Interviewer: The target is a pectate lyase domain-containing protein from Streptomyces sp. I6: MLGRETAMASSYWFNVMDYGATGNGSTDDTTAIQTAINAVPASGGTVVFPAGTYKISSALVVRSNLILQGVSDGSAVISQSSTTANGLSGSDITRLTIQDLRIQGPASGSGKGIVLTRTSNPATVSLAFARLTVRHFGGTGIDLSNPIVSTFDSVTSANNGNHGWDIRGVSGEPPGPAAPSSPATRTPSPTRDSASTPWPTAPSSAAPRTTAASATR

The starting design is a 91-residue minibinder: NNDDVADIVQLLLRQVTRLMGSLGYSSEDLVLKFLRLVRGGGSFADFIEFLEEVLDVLKEVAENDEDSEEIKMMIGQVQMLIAWIRVEENQ

Predicted complex (target, then binder):
């Protein structure tokens, strides 16, 4: 009973190379990969990324009952070339697995790594992200709307612009869980945590003094 | 549809049993009830009723264990899954 549909559905796989993806880092593989995703039946299936760098130029639209399976984080790389497009986008997602993949952006701009939103569902349900790096987006790395019944294992959001992760509940709904204790690490992005340094809690008069030294003029 | 709901409820139940076990509570009765429900071909209403029972158990645990933040979050997840099943039922 447990995992019957998942096990049977995940044995149907859709290799992006069979749909014309090159993985050579130069050719735009967007349409090929999206065609593979769209070929997955409603009951589910696995889109497989062999080793390679798959350049894309617009967000890949993910869907429910989907497994994105790479060879490994670091060897199977989806590389967004647009400074404004997201890596992956989806809405009202139920059952999405992303594992053994790297998703990277162009190191500038405003695009986000993974963006899952909702229009009619009260929650994003049953995400399973594992051994996944999302990096080098100008915007947020992983932006999830009210995820529940979800697991995050060895998920790294690194060197993204605003935030590594942004997880939000919806107004009027029960609060969604925070991401569980996944090892989503925020690598040394430009957060200077001066607030926790031993700055003097001393009086504010210290600040004007440096200007007071110039006031001896 | 029913199979999708059963799979998702099972995933939630695994998280519930892990949390309850970490706090020293048994969840065997809930697991057995769930297995009987699935074997009997449970409807959306059956899954909602089961989740209401899970919710009652979690609220009792919360009263006994000083309002663990993890229990509060799990209660919220159960409530949201019930809401999600009601949406699925209407599709």
């Amino acid at each position: 009973m447990l995992g019957r549909e998942t096990a049977m559905a995940s044995s149907y796989w859709f290799n992006v190379m069979d749909y014309g993806a090159t993985g050579n880092g130069s050719t735009d593989d967007t349409t090929a990969i999206q065609t593979a995703i769209n070929a997955v039946p409603a009951s589910g299936g696995t889109v497989v990324f062999p080793a390679g760098t798959y350049k894309i130029s617009s967000a890949l639209v993910v869907r429910s009952n989907l497994i994105l399976q790479g060879v490994s984080d670091g060897s199977a790389v989806i590389s967004q070339s647009s400074t404004t497009a997201n890596g992956l986008s989806g809405s009202d997602i139920t059952r999405l697995t992303i594992q053994d993949l790297r998703i990277q952006g162009p190191a500038s701009g405003s695009g986000k790594g993974i963006v899952l939103t909702r229009t009619s569902n009260p929650a994003t349900v049953s995400l399973a992200f594992a051994r996944l790096t999302v990096r080098h987006f100008g915007g947020t790395g992983i932006d999830l709307s009210n995820p529940i019944v979800s697991t995050f294992d060895s998920v790294t959001s690194a060197n993204n612009g605003n935030h590594g992760w942004d997880i939000r509940g919806v107004s009027g709904e029960p609060p969604g869980p925070a991401a569980p204790s996944s090892p989503a690490t925020r690598t040394p992005s430009p957060t200077r945590d001066s607030a926790s340094t031993p700055w003097p809690t001393a009086p504010s008069s210290a600040a004007p003094r440096t200007t007071a030294a110039s006031a001896t003029r | 549809n029913n199979d999708d709901v059963a799979d998702i409820v099972q995933l939630l139940l695994r998280q519930v049993t892990r949390l309850m076990g970490s706090l020293g509570y048994s969840s065997e009765d809930l697991v057995l009830k769930f297995l009987r429900l699935v074997r009997g071909g449970g409807s959306f209403a059956d899954f909602i009723e089961f989740l209401e029972e899970v919710l009652d158990v979690l609220k009792e645990v919360a009263e006994n264990d000083e309002d663990s933040e993890e229990i509060k979050m799990m209660i919220g997840q159960v409530q949201m899954l019930i809401a999600w099943i009601r949406v699925e039922e209407n599709q």

Where do they meet?

Designer: Mostly along target loops. On binder helix 1, D4 and D7 form salt bridges with target R95, I8 and L12 lean on target V149, and Q15 reaches target S150. On helix 4, Q77, M80, A83, W84 and V87 cover a patch including target T94, P122, V125 and I148. These structures are computed, so every effect on binding is a prediction, not a measurement.

Interviewer: With that design as the reference, what does Q15→I do?

Designer: It is predicted to be very harmful. Glutamine hydrogen bonds to the backbone of target S150, which isoleucine's side chain cannot do. That loss may be why the variant has no reliable placement on the target.

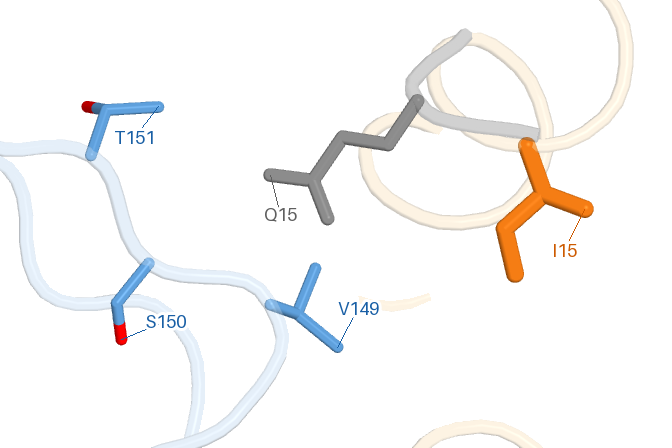
Q15→I beside target V149, S150 and T151, with the old side chain gray, the new one orange and target residues blue. Dashes in these pictures mark polar contacts in a single prediction; the text counts only contacts that most of the models share.

Interviewer: What about D4→G + I8→K, also on helix 1?

Designer: The prediction is severe harm, with no dependable pose. Glycine removes D4's salt bridge to target R95, while lysine puts a positive charge where I8 nestles against target R95, V125 and V149. Either could be responsible.

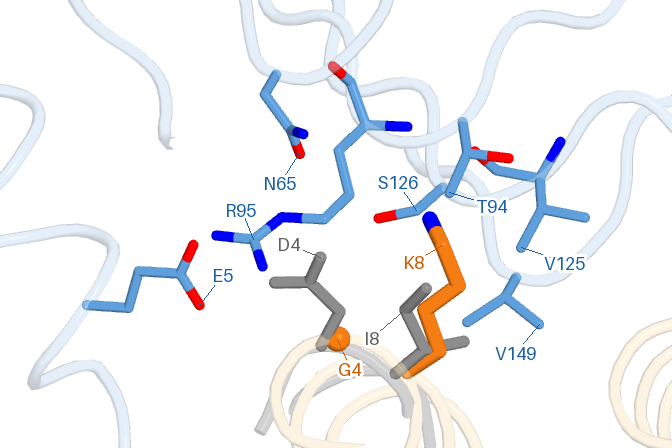
D4→G + I8→K near target R95, V125 and V149.

Interviewer: And L11→I + F34→E?

Designer: Together they are predicted to be harmless, without any gain. Leucine grazes target S126 and V149, and isoleucine rests against V149 in a different pose. Position 34, on helix 2, makes no lasting target contact either way. The reference stays.

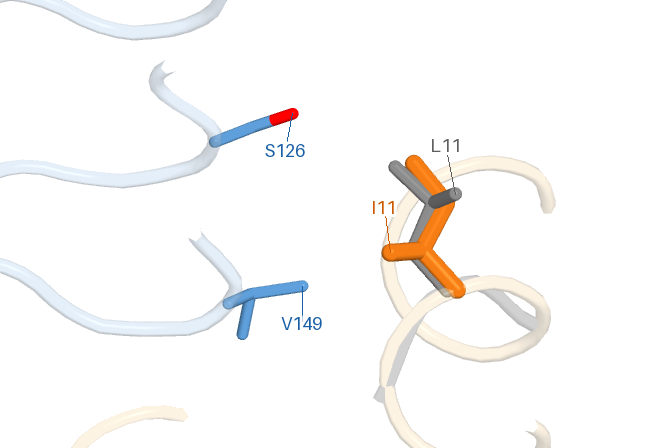
L11→I beside target S126 and V149.

Interviewer: How does Q79→E fare on helix 4?

Designer: It comes out neutral. The pose shifts, but neither side chain engages the target, so the added charge probably has little to act on.

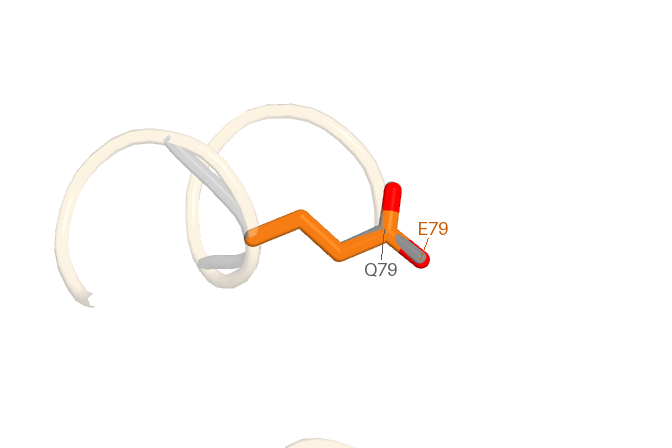
Q79→E, with no target residue close enough to show.

Interviewer: What happens with W84→E?

Designer: This is predicted to be strongly harmful. The tryptophan, on helix 4, hydrogen bonds to target T94 and lies against T94, N121 and V125. Glutamate has neither the broad ring nor its hydrogen bond donor, which plausibly explains why no convincing complex emerges.

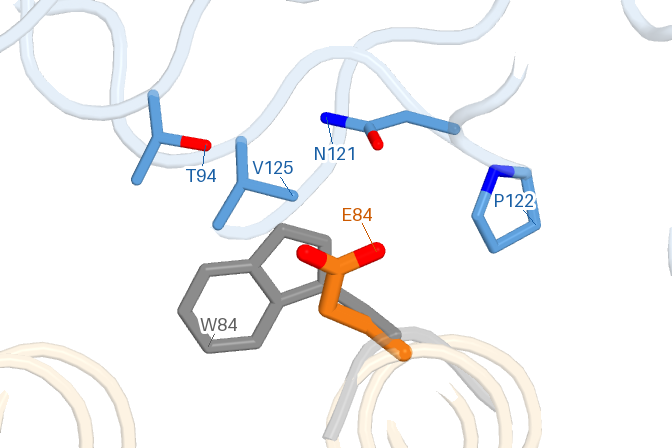
W84→E among target T94, N121, P122 and V125.

Interviewer: And M73→L + Q77→L, on the same helix?

Designer: The pair looks very harmful, leaving the pose uncertain. M73 has no steady partner, whereas Q77 touches target I148 and hydrogen bonds to the V149 backbone. Losing that bond is the likelier cause, though the mutations are not separated.

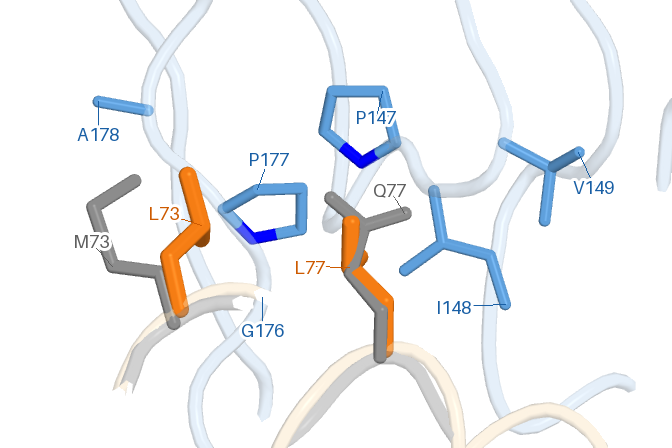
M73→L + Q77→L near target P147, I148 and V149.

Interviewer: What about M80→E + L81→N?

Designer: Great harm is predicted here too, with no trustworthy placement. M80 sits against target I148, and L81 brushes target V125 and I148. Charged and polar replacements probably suit that greasy patch poorly, but neither can be blamed alone.

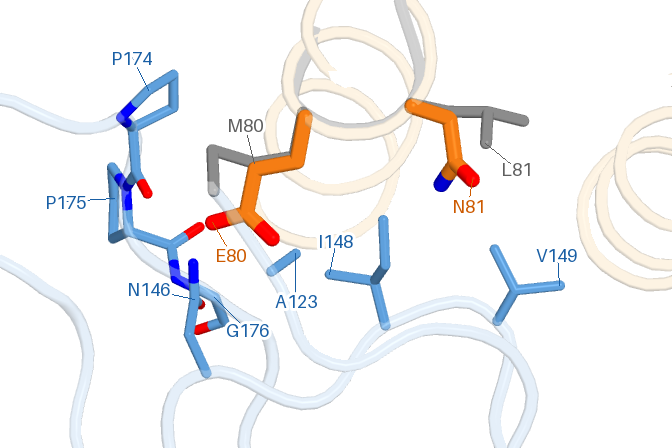
M80→E + L81→N near target N146, I148 and V149.

Interviewer: What does G76→Y do?

Designer: It is predicted to be helpful, and this variant becomes the reference. Glycine, on helix 4, only skims target P174. In a different pose, tyrosine lies against target N146 and V170, hydrogen bonding to N146 and the V170 backbone. A ring with a polar tip seems to span a gap that glycine leaves open.

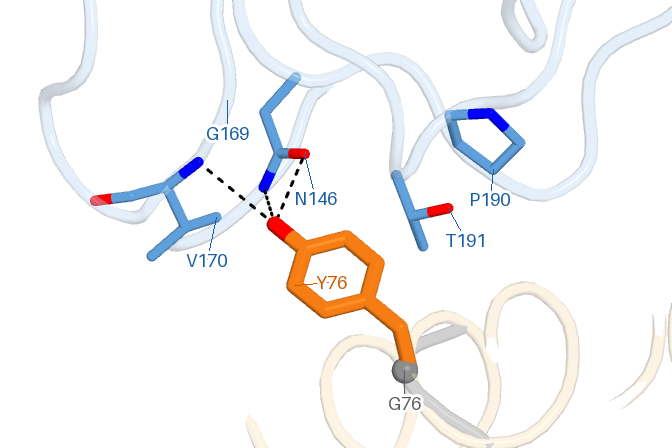
G76→Y beside target N146, G169 and V170.

Interviewer: With Y76 in place, what about E70→D?

Designer: It should be harmless, but is not kept. Glutamate, on helix 4, has no regular partner, and the shorter aspartate just grazes target P200. As the pose shifts, binder I8 loses contact with target S126.

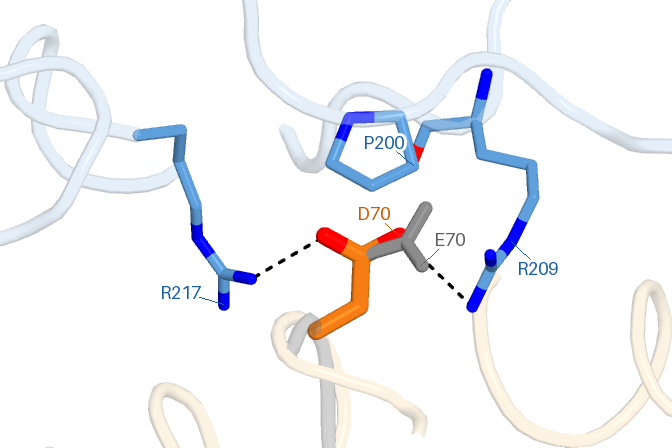
E70→D near target P200, R209 and R217.

Interviewer: And M73→F?

Designer: The prediction is that it helps, so F73 joins Y76 in the reference. Where methionine has no stable contact, phenylalanine meets target W199 in a shifted pose. Pairing aromatic rings may supply the gain, even though binder I8 again leaves target S126.

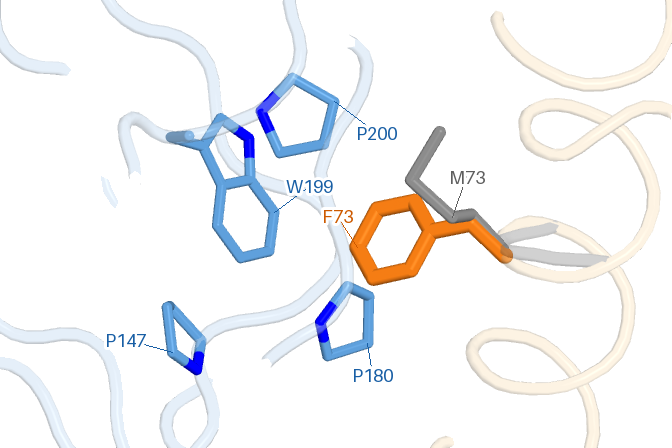
M73→F beside target W199 and P200.

Interviewer: How about L23→Y, on helix 1?

Designer: No real change is predicted, and the reference holds. Leucine's faint contact with target R209 goes, and tyrosine finds no replacement. Elsewhere, binder L11 gains contact with target V149 while binder M80 loses target V170, perhaps an even trade.

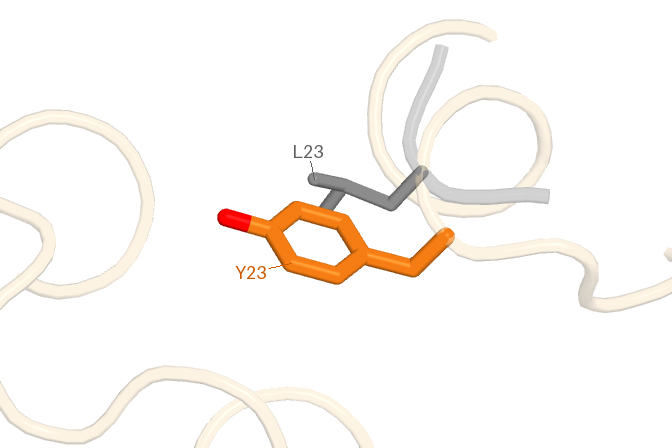
L23→Y, with no target residue within drawing range.

Interviewer: And E60→Q?

Designer: That is predicted to be harmless, with no benefit. Charged or neutral, this helix 3 side chain makes no sustained contact with the target.

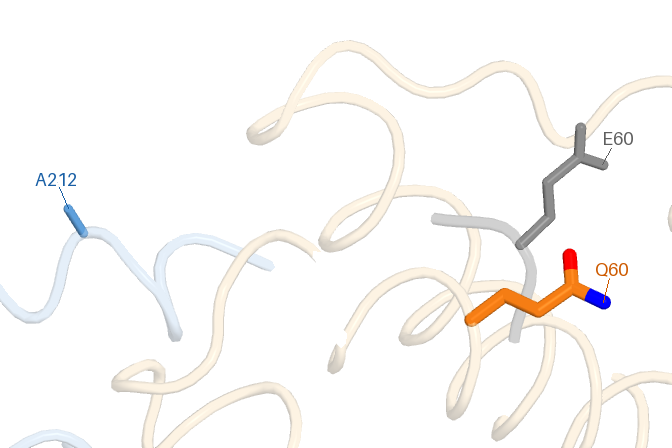
E60→Q with target A212.

Interviewer: What comes of L23→K + E70→R?

Designer: The combination is predicted to be harmful. Leucine's light touch on target R209 disappears and the pose shifts, but neither new side chain has a steady partner. The contacts do not explain the decline.

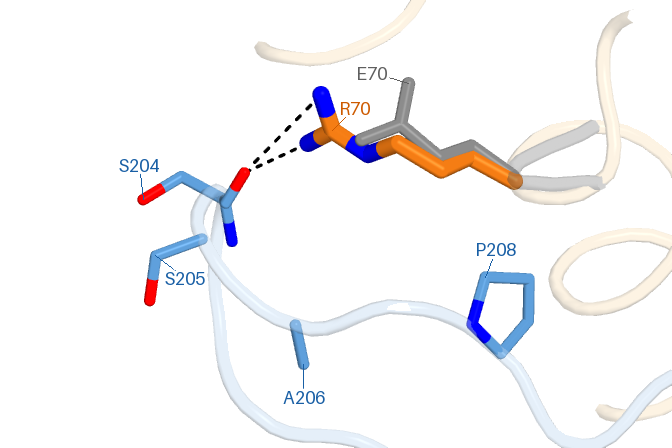
E70→R near target S204, S205, A206 and P208.

Interviewer: What about S22→N?

Designer: It looks neutral and is left behind. Serine, on helix 1, skims target P203, S205 and A206, while asparagine holds on to nothing. Binder Y25, in a loop, meets target R209 without evident benefit.

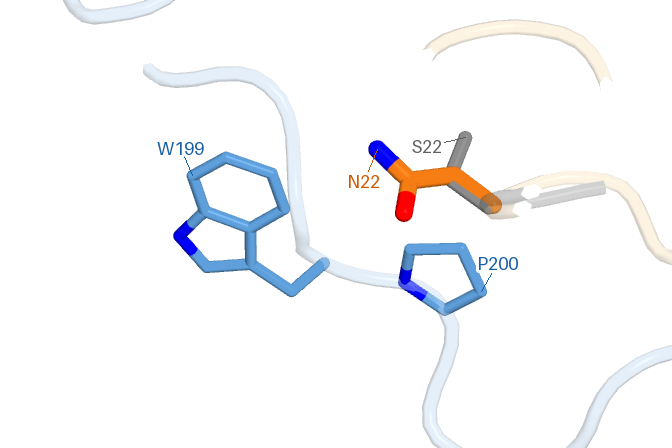
S22→N with target W199 and P200.

Interviewer: And L11→K + V87→W?

Designer: This pair is predicted to be helpful, and both enter the reference. Where leucine only brushes the target, K11 lies along target V149 and hydrogen bonds to S126 and the backbones of L127 and V149. Lysine's greasy stem and donor tip seem suited to that mixed surface. On helix 4, W87 keeps valine's contact with target P122, spreads onto S120 and N121, and hydrogen bonds to both the side chain and backbone of S120. The gain could come from either mutation or both.

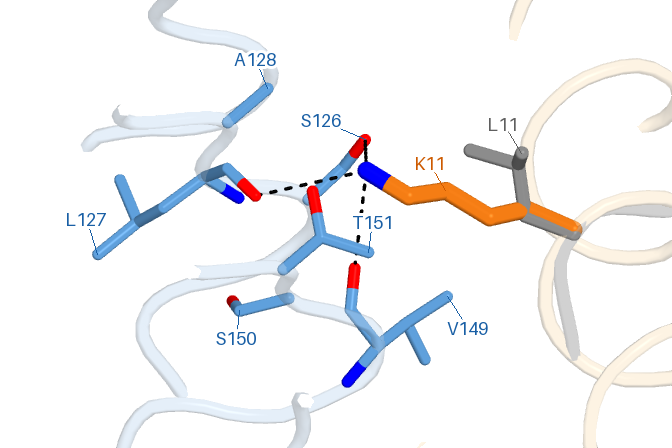
L11→K beside target S126, L127 and V149.

Interviewer: How does D65→V + M80→Q compare?

Designer: It is predicted to be harmless, but no advance. Loop position 65 has no firm contact before or after. Q80 keeps target I148 but trades methionine's contacts with target P122 and V170 for a hydrogen bond to N146. Binder Y76 gains a bond to the target V170 backbone, and binder W87 loses one to target S120. These exchanges may cancel.

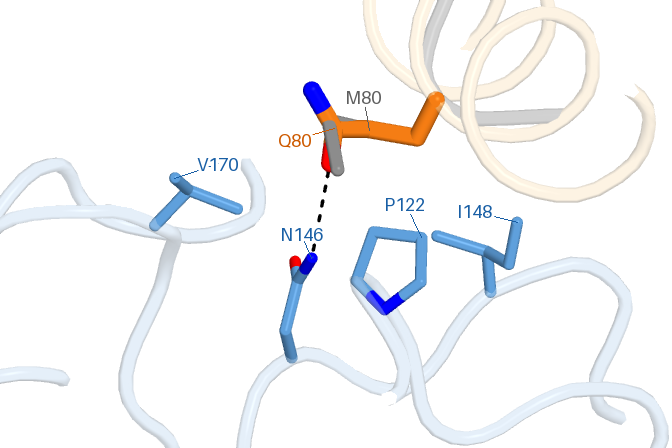
M80→Q among target P122, N146, I148 and V170.

Interviewer: What does E70→Q do?

Designer: The predicted effect is negligible, so the reference stands. Glutamate grazes target A202, whereas glutamine hydrogen bonds to the target T201 backbone. Binder L23, E53 and F73 also pick up target R209, R217 and P200, respectively. Extra contacts evidently need not improve a design.

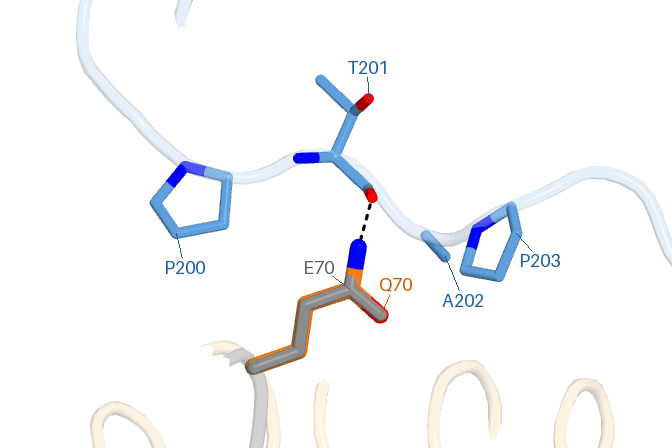
E70→Q beside target P200, T201 and A202.

Interviewer: And E69→R?

Designer: Harmless, by prediction, and not carried forward. On helix 4, arginine reaches target P198 where glutamate has no settled contact, but that touch appears to add little.

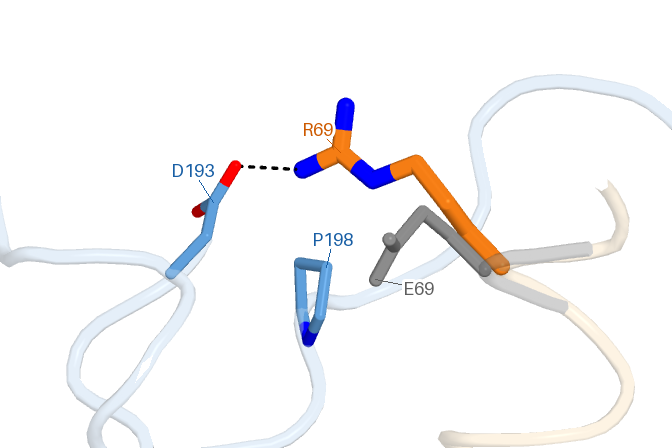
E69→R near target D193 and P198.

Interviewer: Which design is best overall?

Designer: The one carrying L11→K + M73→F + G76→Y + V87→W. It is predicted to be far better than the start, with a confidently modeled interface: NNDDVADIVQKLLRQVTRLMGSLGYSSEDLVLKFLRLVRGGGSFADFIEFLEEVLDVLKEVAENDEDSEEIKFMIYQVQMLIAWIRWEENQ

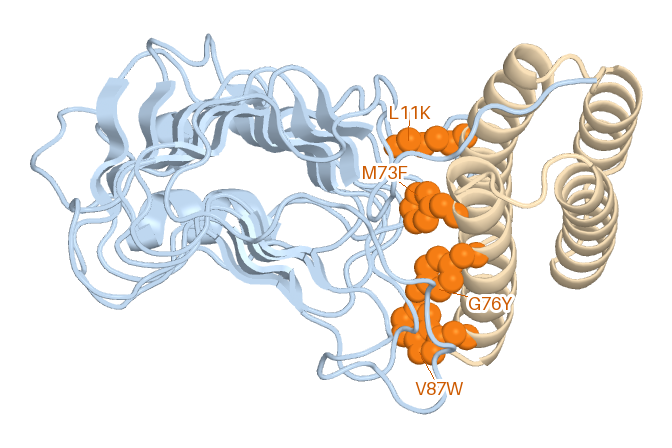
The final complex, with the target pale blue, the binder pale orange and the side chains changed by L11→K + M73→F + G76→Y + V87→W as orange spheres.

Interviewer: So what does this target want from a binder?

Designer: The predictions favor a hydrophobic center on helices 1 and 4, with binder I8, L12, M80, L81 and A83 covering target P122, V125, I148 and V149. Around it, they favor acidic D4 and D7 facing target R95, and side chains that both pack and hydrogen bond: Y76, Q77, W84, and the jointly introduced K11 and W87. Phenylalanine is favored at 73, although its contact with target W199 does not persist in the final model.

They argue against isoleucine at 15, glutamate at 84, and the paired mutations at 4 and 8, 73 and 77, or 80 and 81, which remove polar bonds or put charge on greasy surfaces. Positive charges at 23 and 70 together are also disfavored, while the single mutations at 22, 23, 60, 69, 70 and 79 make little predicted difference.